Mutating a minibinder against tail completion protein gp17

The starting design was an 87-residue minibinder with no well-defined placement on its target, tail completion protein gp17 from Propionivibrio sp. The structures and changes in binding described here all came from computer prediction, not from measurement.

Target sequence: MSAESDVYAALSGFSGLTAIVGTAIYPDVLPEKTPYPAVVFARVRTEPVISISNVYFGADVGLQVSCWGESRTEVDAAAVQADAALKASGILPTGRQSGYDPDAGLYAAVIDTEIFEQP

Starting binder: MMELSLIKDGSRFIVRAPDGERVLTDPDELRRFLKELLKDPDVPRIDFTSSDANSPRLPPNHAQVRRDLEEMFRIVMDVVFDIAPER

Backbone model:
């Protein structure tokens, strides 16, 4: 089970979030014709756990969960639900940021997470 | 235990350690550096990231971030395998 699949399951299985974004929960990149508001999840950091016998036990993975949309209010509402979805699945948010992309005309709310990924 | 950050920045590998920062441009140079470092039985903590993950631009180029992380992971795991006991 990858960290990405664990996060996808947490987000897509939480009715509070799917009530806002429906099925618009995507890995890595937003599709060309994204139905907003939408969620992207992406790996941004990996820390392998290797024993003194050079055995790989898995990795601490940093994943970002980003909510995107044309309304600040709707993006913030989606981020509240995404945070709740992660917590309900035992995935701890470790940071948050807000932003606006003027080239795309989109608001963003970014949730940082850490999750352990089995080999 | 030593903590290291390995950052892929375009074609460059930035190795950030408590004693300083090194910039390497060749994957084989990185392999040689890691081989010397990992000879110590106290395996350091190595954190992998990409400069694209820290971009102020939204959305980040997450596809490139994934490729960068995969490349660095392969290099480190190849080195870890190479320093396993000989025979």
């Amino acid at each position: 089970m990858s960290a990405e699949s664990d996060v996808y399951a947490a987000l897509s299985g939480f009715s509070g979030l799917t009530a806002i974004v429906g099925t618009a929960i995507y890995p890595d990149v937003l599709p060309e014709k994204t139905p907003y508001p939408a969620v992207v999840f992406a790996r941004v950091r990996t820390e392998p756990v290797i024993s003194i016998s050079n055995v790989y036990f898995g990795a601490d993975v940093g994943l970002q969960v980003s909510c995107w949309g044309e309304s600040r209010t709707e993006v913030d509402a989606a981020a509240v639900q995404a945070d709740a979805a992660l917590k309900a699945s035992g995935i701890l948010p470790t940071g948050r940021q807000s932003g606006y992309d003027p080239d795309a005309g989109l608001y963003a709310a970014v949730i940082d997470t850490e999750i352990f990924e089995q080999p | 235990m030593m903590e290291l950050s390995l950052i892929k920045d375009g074609s460059r590998f930035i190795v950030r350690a408590p004693d300083g920062e090194r910039v390497l441009t060749d994957p084989d140079e990185l392999r040689r550096f890691l081989k010397e470092l990992l000879k110590d039985p106290d395996v350091p903590r190595i954190d992998f990231t990409s400069s694209d993950a820290n971009s102020p631009r939204l959305p980040p180029n997450h596809a490139q971030v994934r490729r960068d992380l995969e490349e660095m992971f392969r290099i480190v795991m190849d080195v870890v395998f190479d320093i396993a006991p000989e025979r």

Each mutant was built on, and compared with, the best design up to that point, called the baseline.

1. Gly20Glu, in the binder's third strand, and Pro41Ala, in a loop, together lowered predicted affinity. Neither the starting design nor the mutant docked convincingly, so no contacts could explain the drop. Both mutations were discarded.

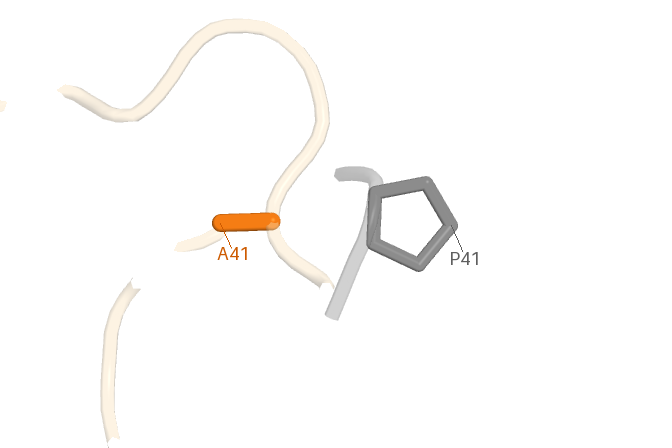
Close-up of Pro41Ala, with no target residue near enough to draw; close-ups show the old side chain in gray, the new in orange and target residues in blue. Only one of the repeated predictions is pictured each time, with dashes for its possible hydrogen bonds; the discussion ignores those that don't recur across predictions.

2. Phe48Lys, in the fourth strand, was predicted to diminish binding and was dropped. It exchanged an aromatic ring for a flexible, charged side chain, but with the binder's placement still uncertain, the cause was unclear.

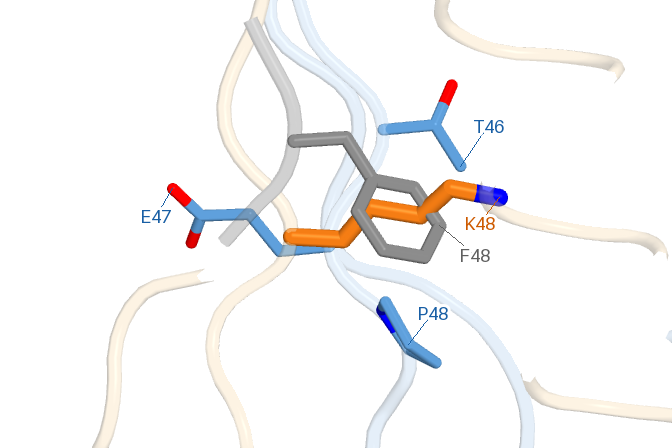
Phe48Lys beside target Thr46, Glu47 and Pro48.

3. With His62Phe, in a loop, predicted affinity was higher, and this mutant became the baseline. The binder now adopted a definite pose, with Phe62 against target Asp28, Val40, Ala42 and Val44. That patch is largely nonpolar and probably suited a phenyl ring better than a polar imidazole.

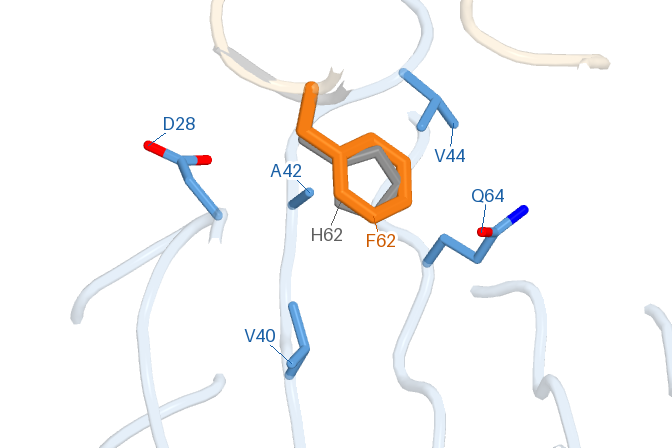
His62Phe with target Asp28, Val40, Ala42, Val44 and Gln64.

4. Phe48Tyr was predicted to diminish binding sharply and was rejected. Phe48 had made a main-chain hydrogen bond with target Thr46 and rested on Thr46 and Pro48; the mutant lost its defined pose. The added hydroxyl may have been too polar or too bulky for that spot.

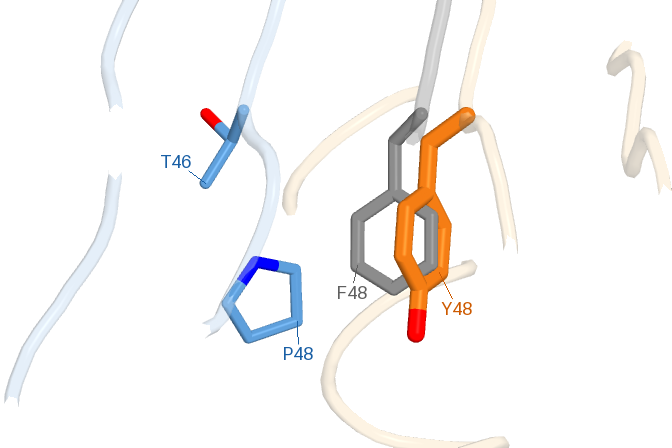
Phe48Tyr next to target Thr46 and Pro48.

5. Pro41Ala, this time alone, left predicted affinity essentially unchanged and was not kept. Pro41 had only grazed target Ile52, and alanine made no lasting contact. Binder Val80 gained a backbone hydrogen bond to target Asn54, without evident benefit.

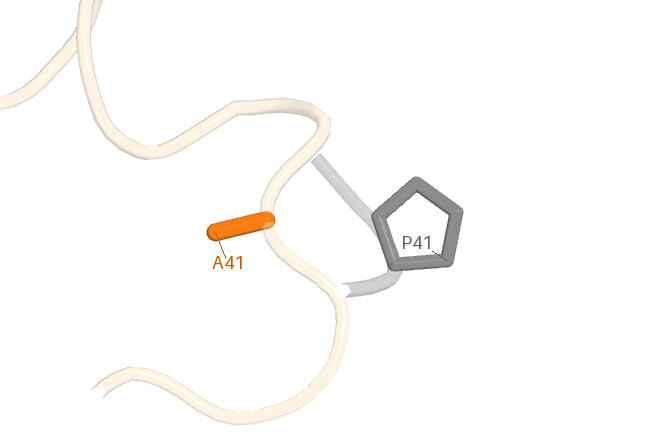
Pro41Ala, with the old binder overlaid on the new pose and no target residue in drawing range.

6. Predicted affinity was lower for Met77Leu, in the second helix, so methionine stayed. It had lain against target Ile50 and Tyr56, whereas the mutant had no reliable pose. Both side chains are hydrophobic, suggesting that methionine's reach and flexibility fitted better than a branched shape.

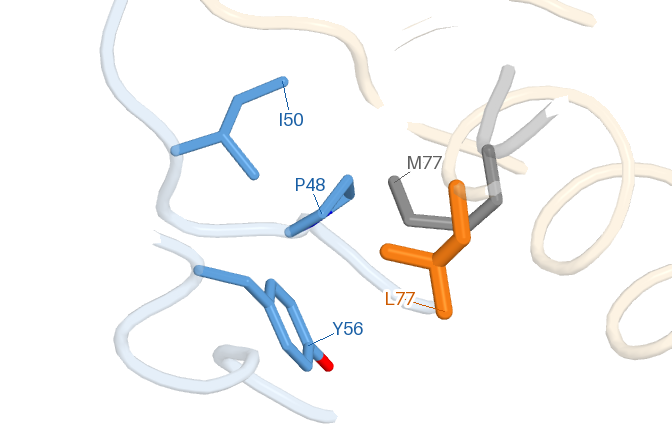
Met77Leu among target Pro48, Ile50 and Tyr56.

7. Val76Ala and Val80Thr, both in that helix, gave much lower predicted affinity and were discarded. Val80 had touched target Ile50 and Asn54, Val76 had no consistent partner, and the mutant no longer docked clearly. A hydroxyl beside target Ile50 or poorer packing within the binder could have been responsible.

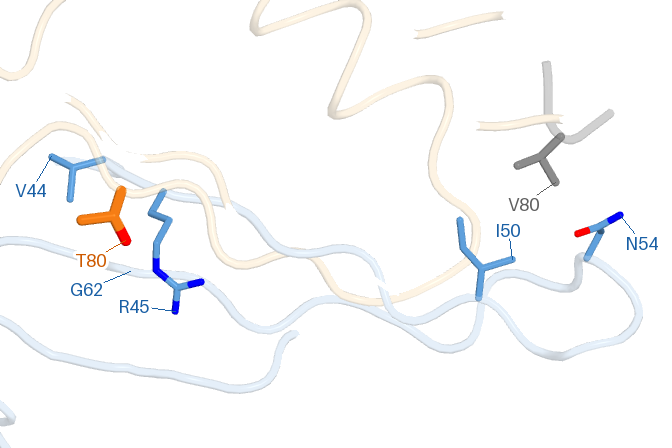
Val80Thr overlaid on the earlier pose, with target Val44, Arg45, Ile50, Asn54 and Gly62.

8. Ile46Val, in the fourth strand, and Phe73Leu, in the second helix, were together predicted to diminish binding greatly, and neither was retained. Ile46 had brushed target Thr46, Glu47 and Pro48, while Phe73 had covered Pro48 and Tyr56. The pose became uncertain, perhaps because shrinking both side chains left a gap, though their effects could not be separated.

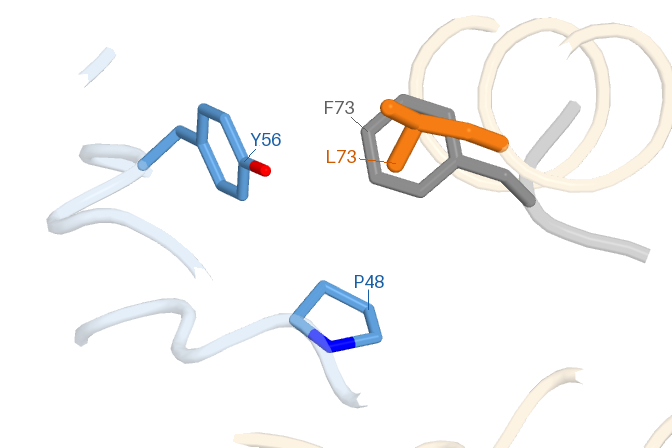
Phe73Leu near target Pro48 and Tyr56.

9. Phe62Leu lowered predicted affinity and was set aside. The ring's packing on target Asp28, Val40, Ala42 and Val44 gave way to an ill-defined pose. Since both histidine and leucine fared worse, this site seemed to need a large, flat, nonpolar side chain.

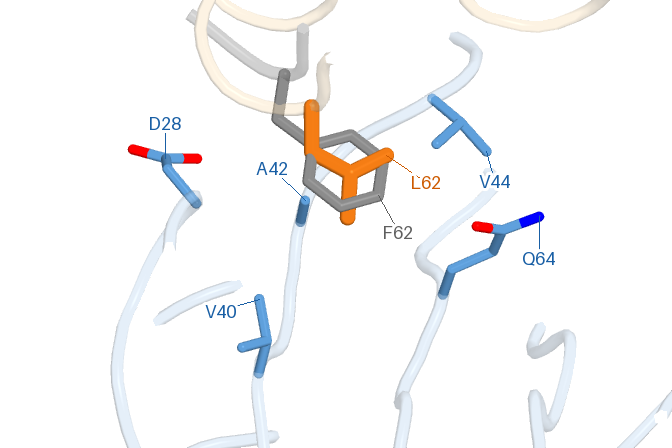
Phe62Leu with target Asp28, Val40, Ala42, Val44 and Gln64.

10. The loop mutation Leu58Arg made little difference to predicted affinity, and the baseline stood. Leucine had leaned on target Trp68; arginine lay against Asp101 instead, without forming a salt bridge. Binder Ala53 also lost touch with target Val44.

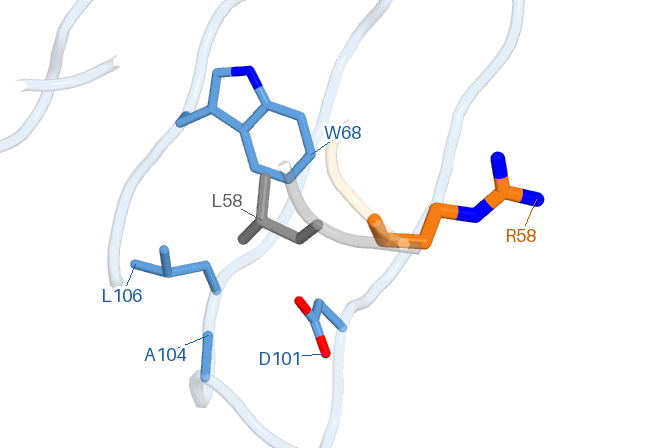
Leu58Arg beside target Trp68, Asp101, Ala104 and Leu106.

11. Pro44Val, in the fourth strand, was predicted to boost binding and was carried forward. Proline had made no steady contact, but valine formed a main-chain hydrogen bond with target Ile50 and nestled against Ile50 and Ile52. Binder Asp42 and Ile46 gained main-chain bonds to target Ile52 and Pro48, respectively. Binder Arg45 reached target Val49, although binder Asp47 lost its packing on target Arg45. Valine favors strands and supplies the amide hydrogen that proline lacks, which probably let the two strands pair further.

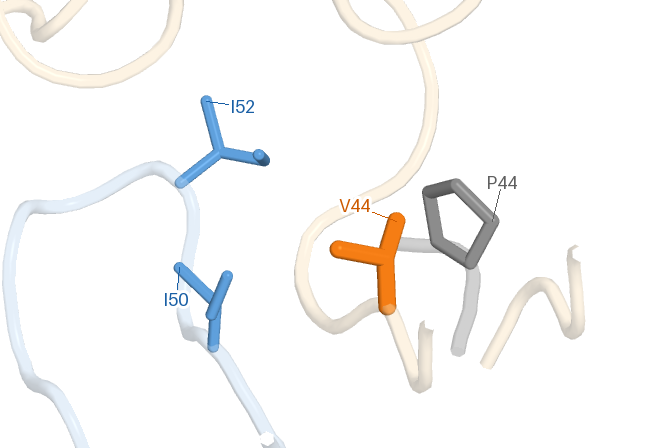
Pro44Val with target Ile50 and Ile52, the old binder overlaid on the new pose.

12. Combining Val44Phe with Val80Phe gave lower predicted affinity, so both valines stayed. Each had touched target Ile50 and Ile52. Phe44 kept its main-chain bond and packing with Ile50, Phe80 met Ile50, Ser51 and Asn54, and binder Asp47 regained target Arg45. Neither ring contacted Ile52, however, suggesting that the pair was too bulky to fit around it.

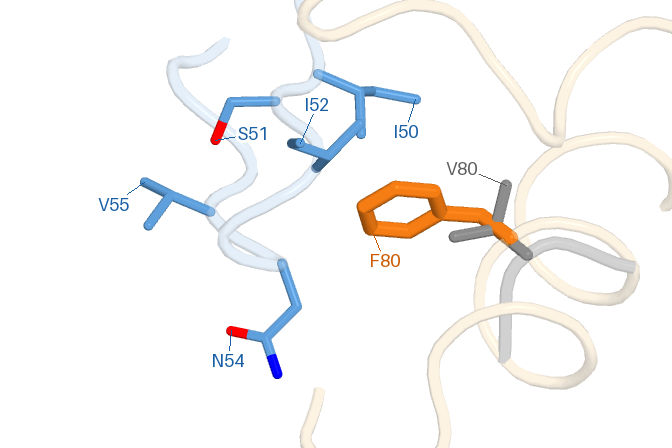
Val80Phe with target Ile50, Ser51, Ile52, Asn54 and Val55.

13. Predicted affinity was higher with Phe81Arg, in the second helix, and it joined the baseline. Phenylalanine had no persistent target contact, and arginine only skimmed target Asn54, while binder Leu38 came to rest on target Ile52. These small changes did not clearly account for the gain.

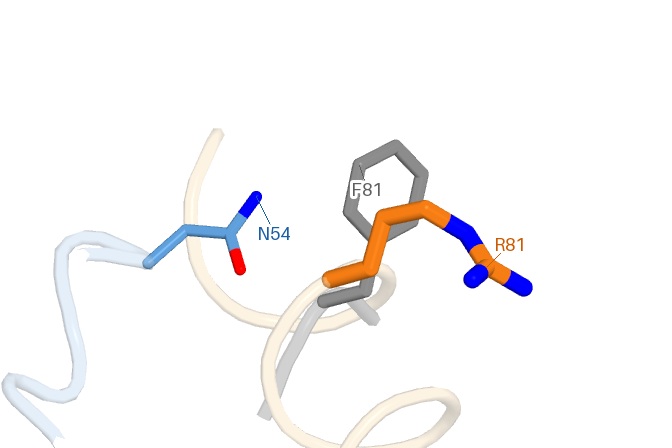
Phe81Arg near target Asn54.

14. Phe48Leu was predicted to boost binding and was adopted. Leucine preserved the main-chain bond to target Thr46 and the packing on Thr46 and Pro48. Binder Arg45 gained a salt bridge with target Glu47, and binder Met77 picked up target Tyr56 again. Given the lysine and tyrosine results, a compact hydrophobic side chain apparently let this region settle best.

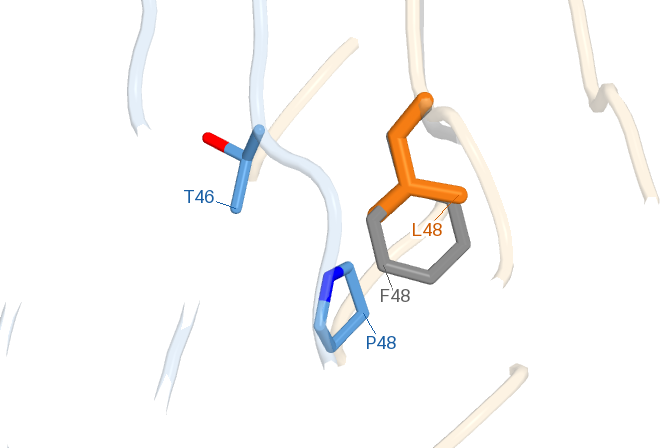
Phe48Leu against target Thr46 and Pro48.

15. For Arg66Asn, in the second helix, predicted affinity was far lower, and arginine was retained. It had formed salt bridges with target Glu4 and Asp28, whereas the shorter, neutral asparagine managed only a hydrogen bond to Asp28. Those bridges evidently outweighed any repulsion from nearby target Arg43.

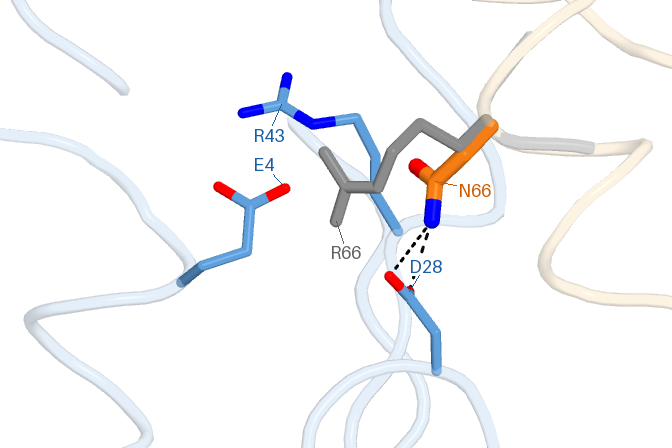
Arg66Asn with target Glu4, Asp28 and Arg43.

16. Pro41Ala together with Asp47Asn, in the fourth strand, raised predicted affinity, and both were kept. Alanine, like proline, only grazed target Ile52. Asp47 had formed a salt bridge with target Arg45 but sat near the like-charged Glu47; asparagine hydrogen-bonded to that arginine and still touched both. Binder Leu58 and Ala84 gained target Asp101 and Ser53, respectively, while binder Val65 lost target Val44. Relief of repulsion was a plausible cause, since Pro41Ala alone had been neutral on an earlier baseline, but Asp47Asn was never tested separately.

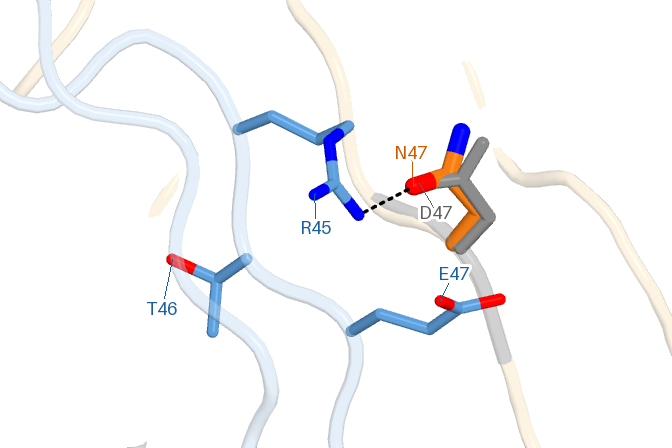
Asp47Asn with target Arg45, Thr46 and Glu47.

17. Leu58Met had no appreciable effect on predicted affinity and was not adopted. Leucine had touched target Trp68, Asp101, Ala104 and Leu106, and methionine kept only Trp68 and Asp101. As with arginine, the position appeared tolerant.

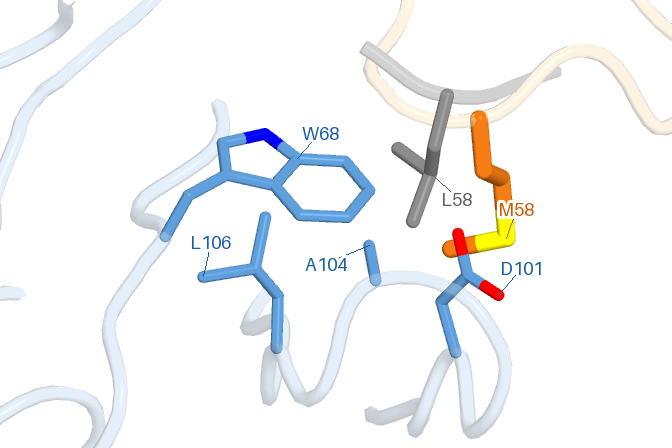
Leu58Met beside target Trp68, Asp101, Ala104 and Leu106.

The best design was mutant 16, carrying Pro41Ala, Pro44Val, Asp47Asn, Phe48Leu, His62Phe and Phe81Arg. It had a well-defined modelled interface and much higher predicted affinity than the start.

Final binder: MMELSLIKDGSRFIVRAPDGERVLTDPDELRRFLKELLKDADVVRINLTSSDANSPRLPPNFAQVRRDLEEMFRIVMDVVRDIAPER

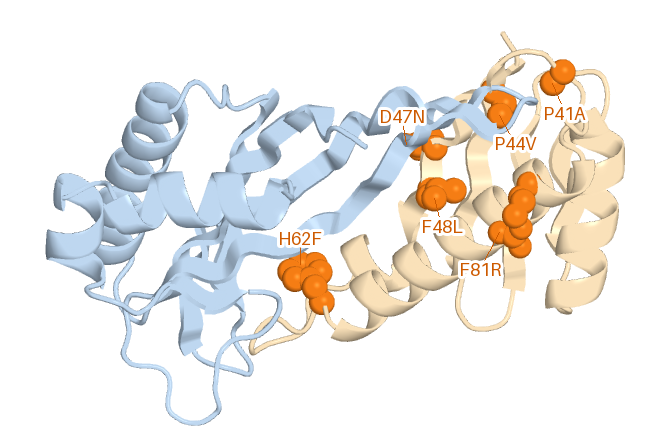
The final complex, with the target pale blue, the binder pale orange and side chains that differ from the start as orange spheres.

Overall, the predictions favored a binder that paired with the target's strand, joining binder positions 42, 44, 46 and 48 through the main chain to target Ile52, Ile50, Pro48 and Thr46. Along that stretch they preferred valine at binder position 44 and leucine at 48. Binder Arg45 bridged to target Glu47 and Asp60, and neutral Asn47 appeared to suit the mixed charges of target Arg45 and Glu47.

Beside the strand, the predictions favored phenylalanine at binder position 62, over target Val40, Ala42 and Val44, and arginine at 66, reaching target Glu4 and Asp28. Binder Phe73, Met77 and Val80 supplied hydrophobic cover for target Pro48, Tyr56, Ile50 and Ile52. Arginine was preferred to phenylalanine at binder position 81, while 58 accepted several side chains. On the binder, the choices predicted to cost affinity included proline at 44, lysine or tyrosine at 48, histidine or leucine at 62, asparagine at 66 and leucine at 77, as well as paired changes that shrank 46 and 73, enlarged 44 and 80, or replaced the valines at 76 and 80.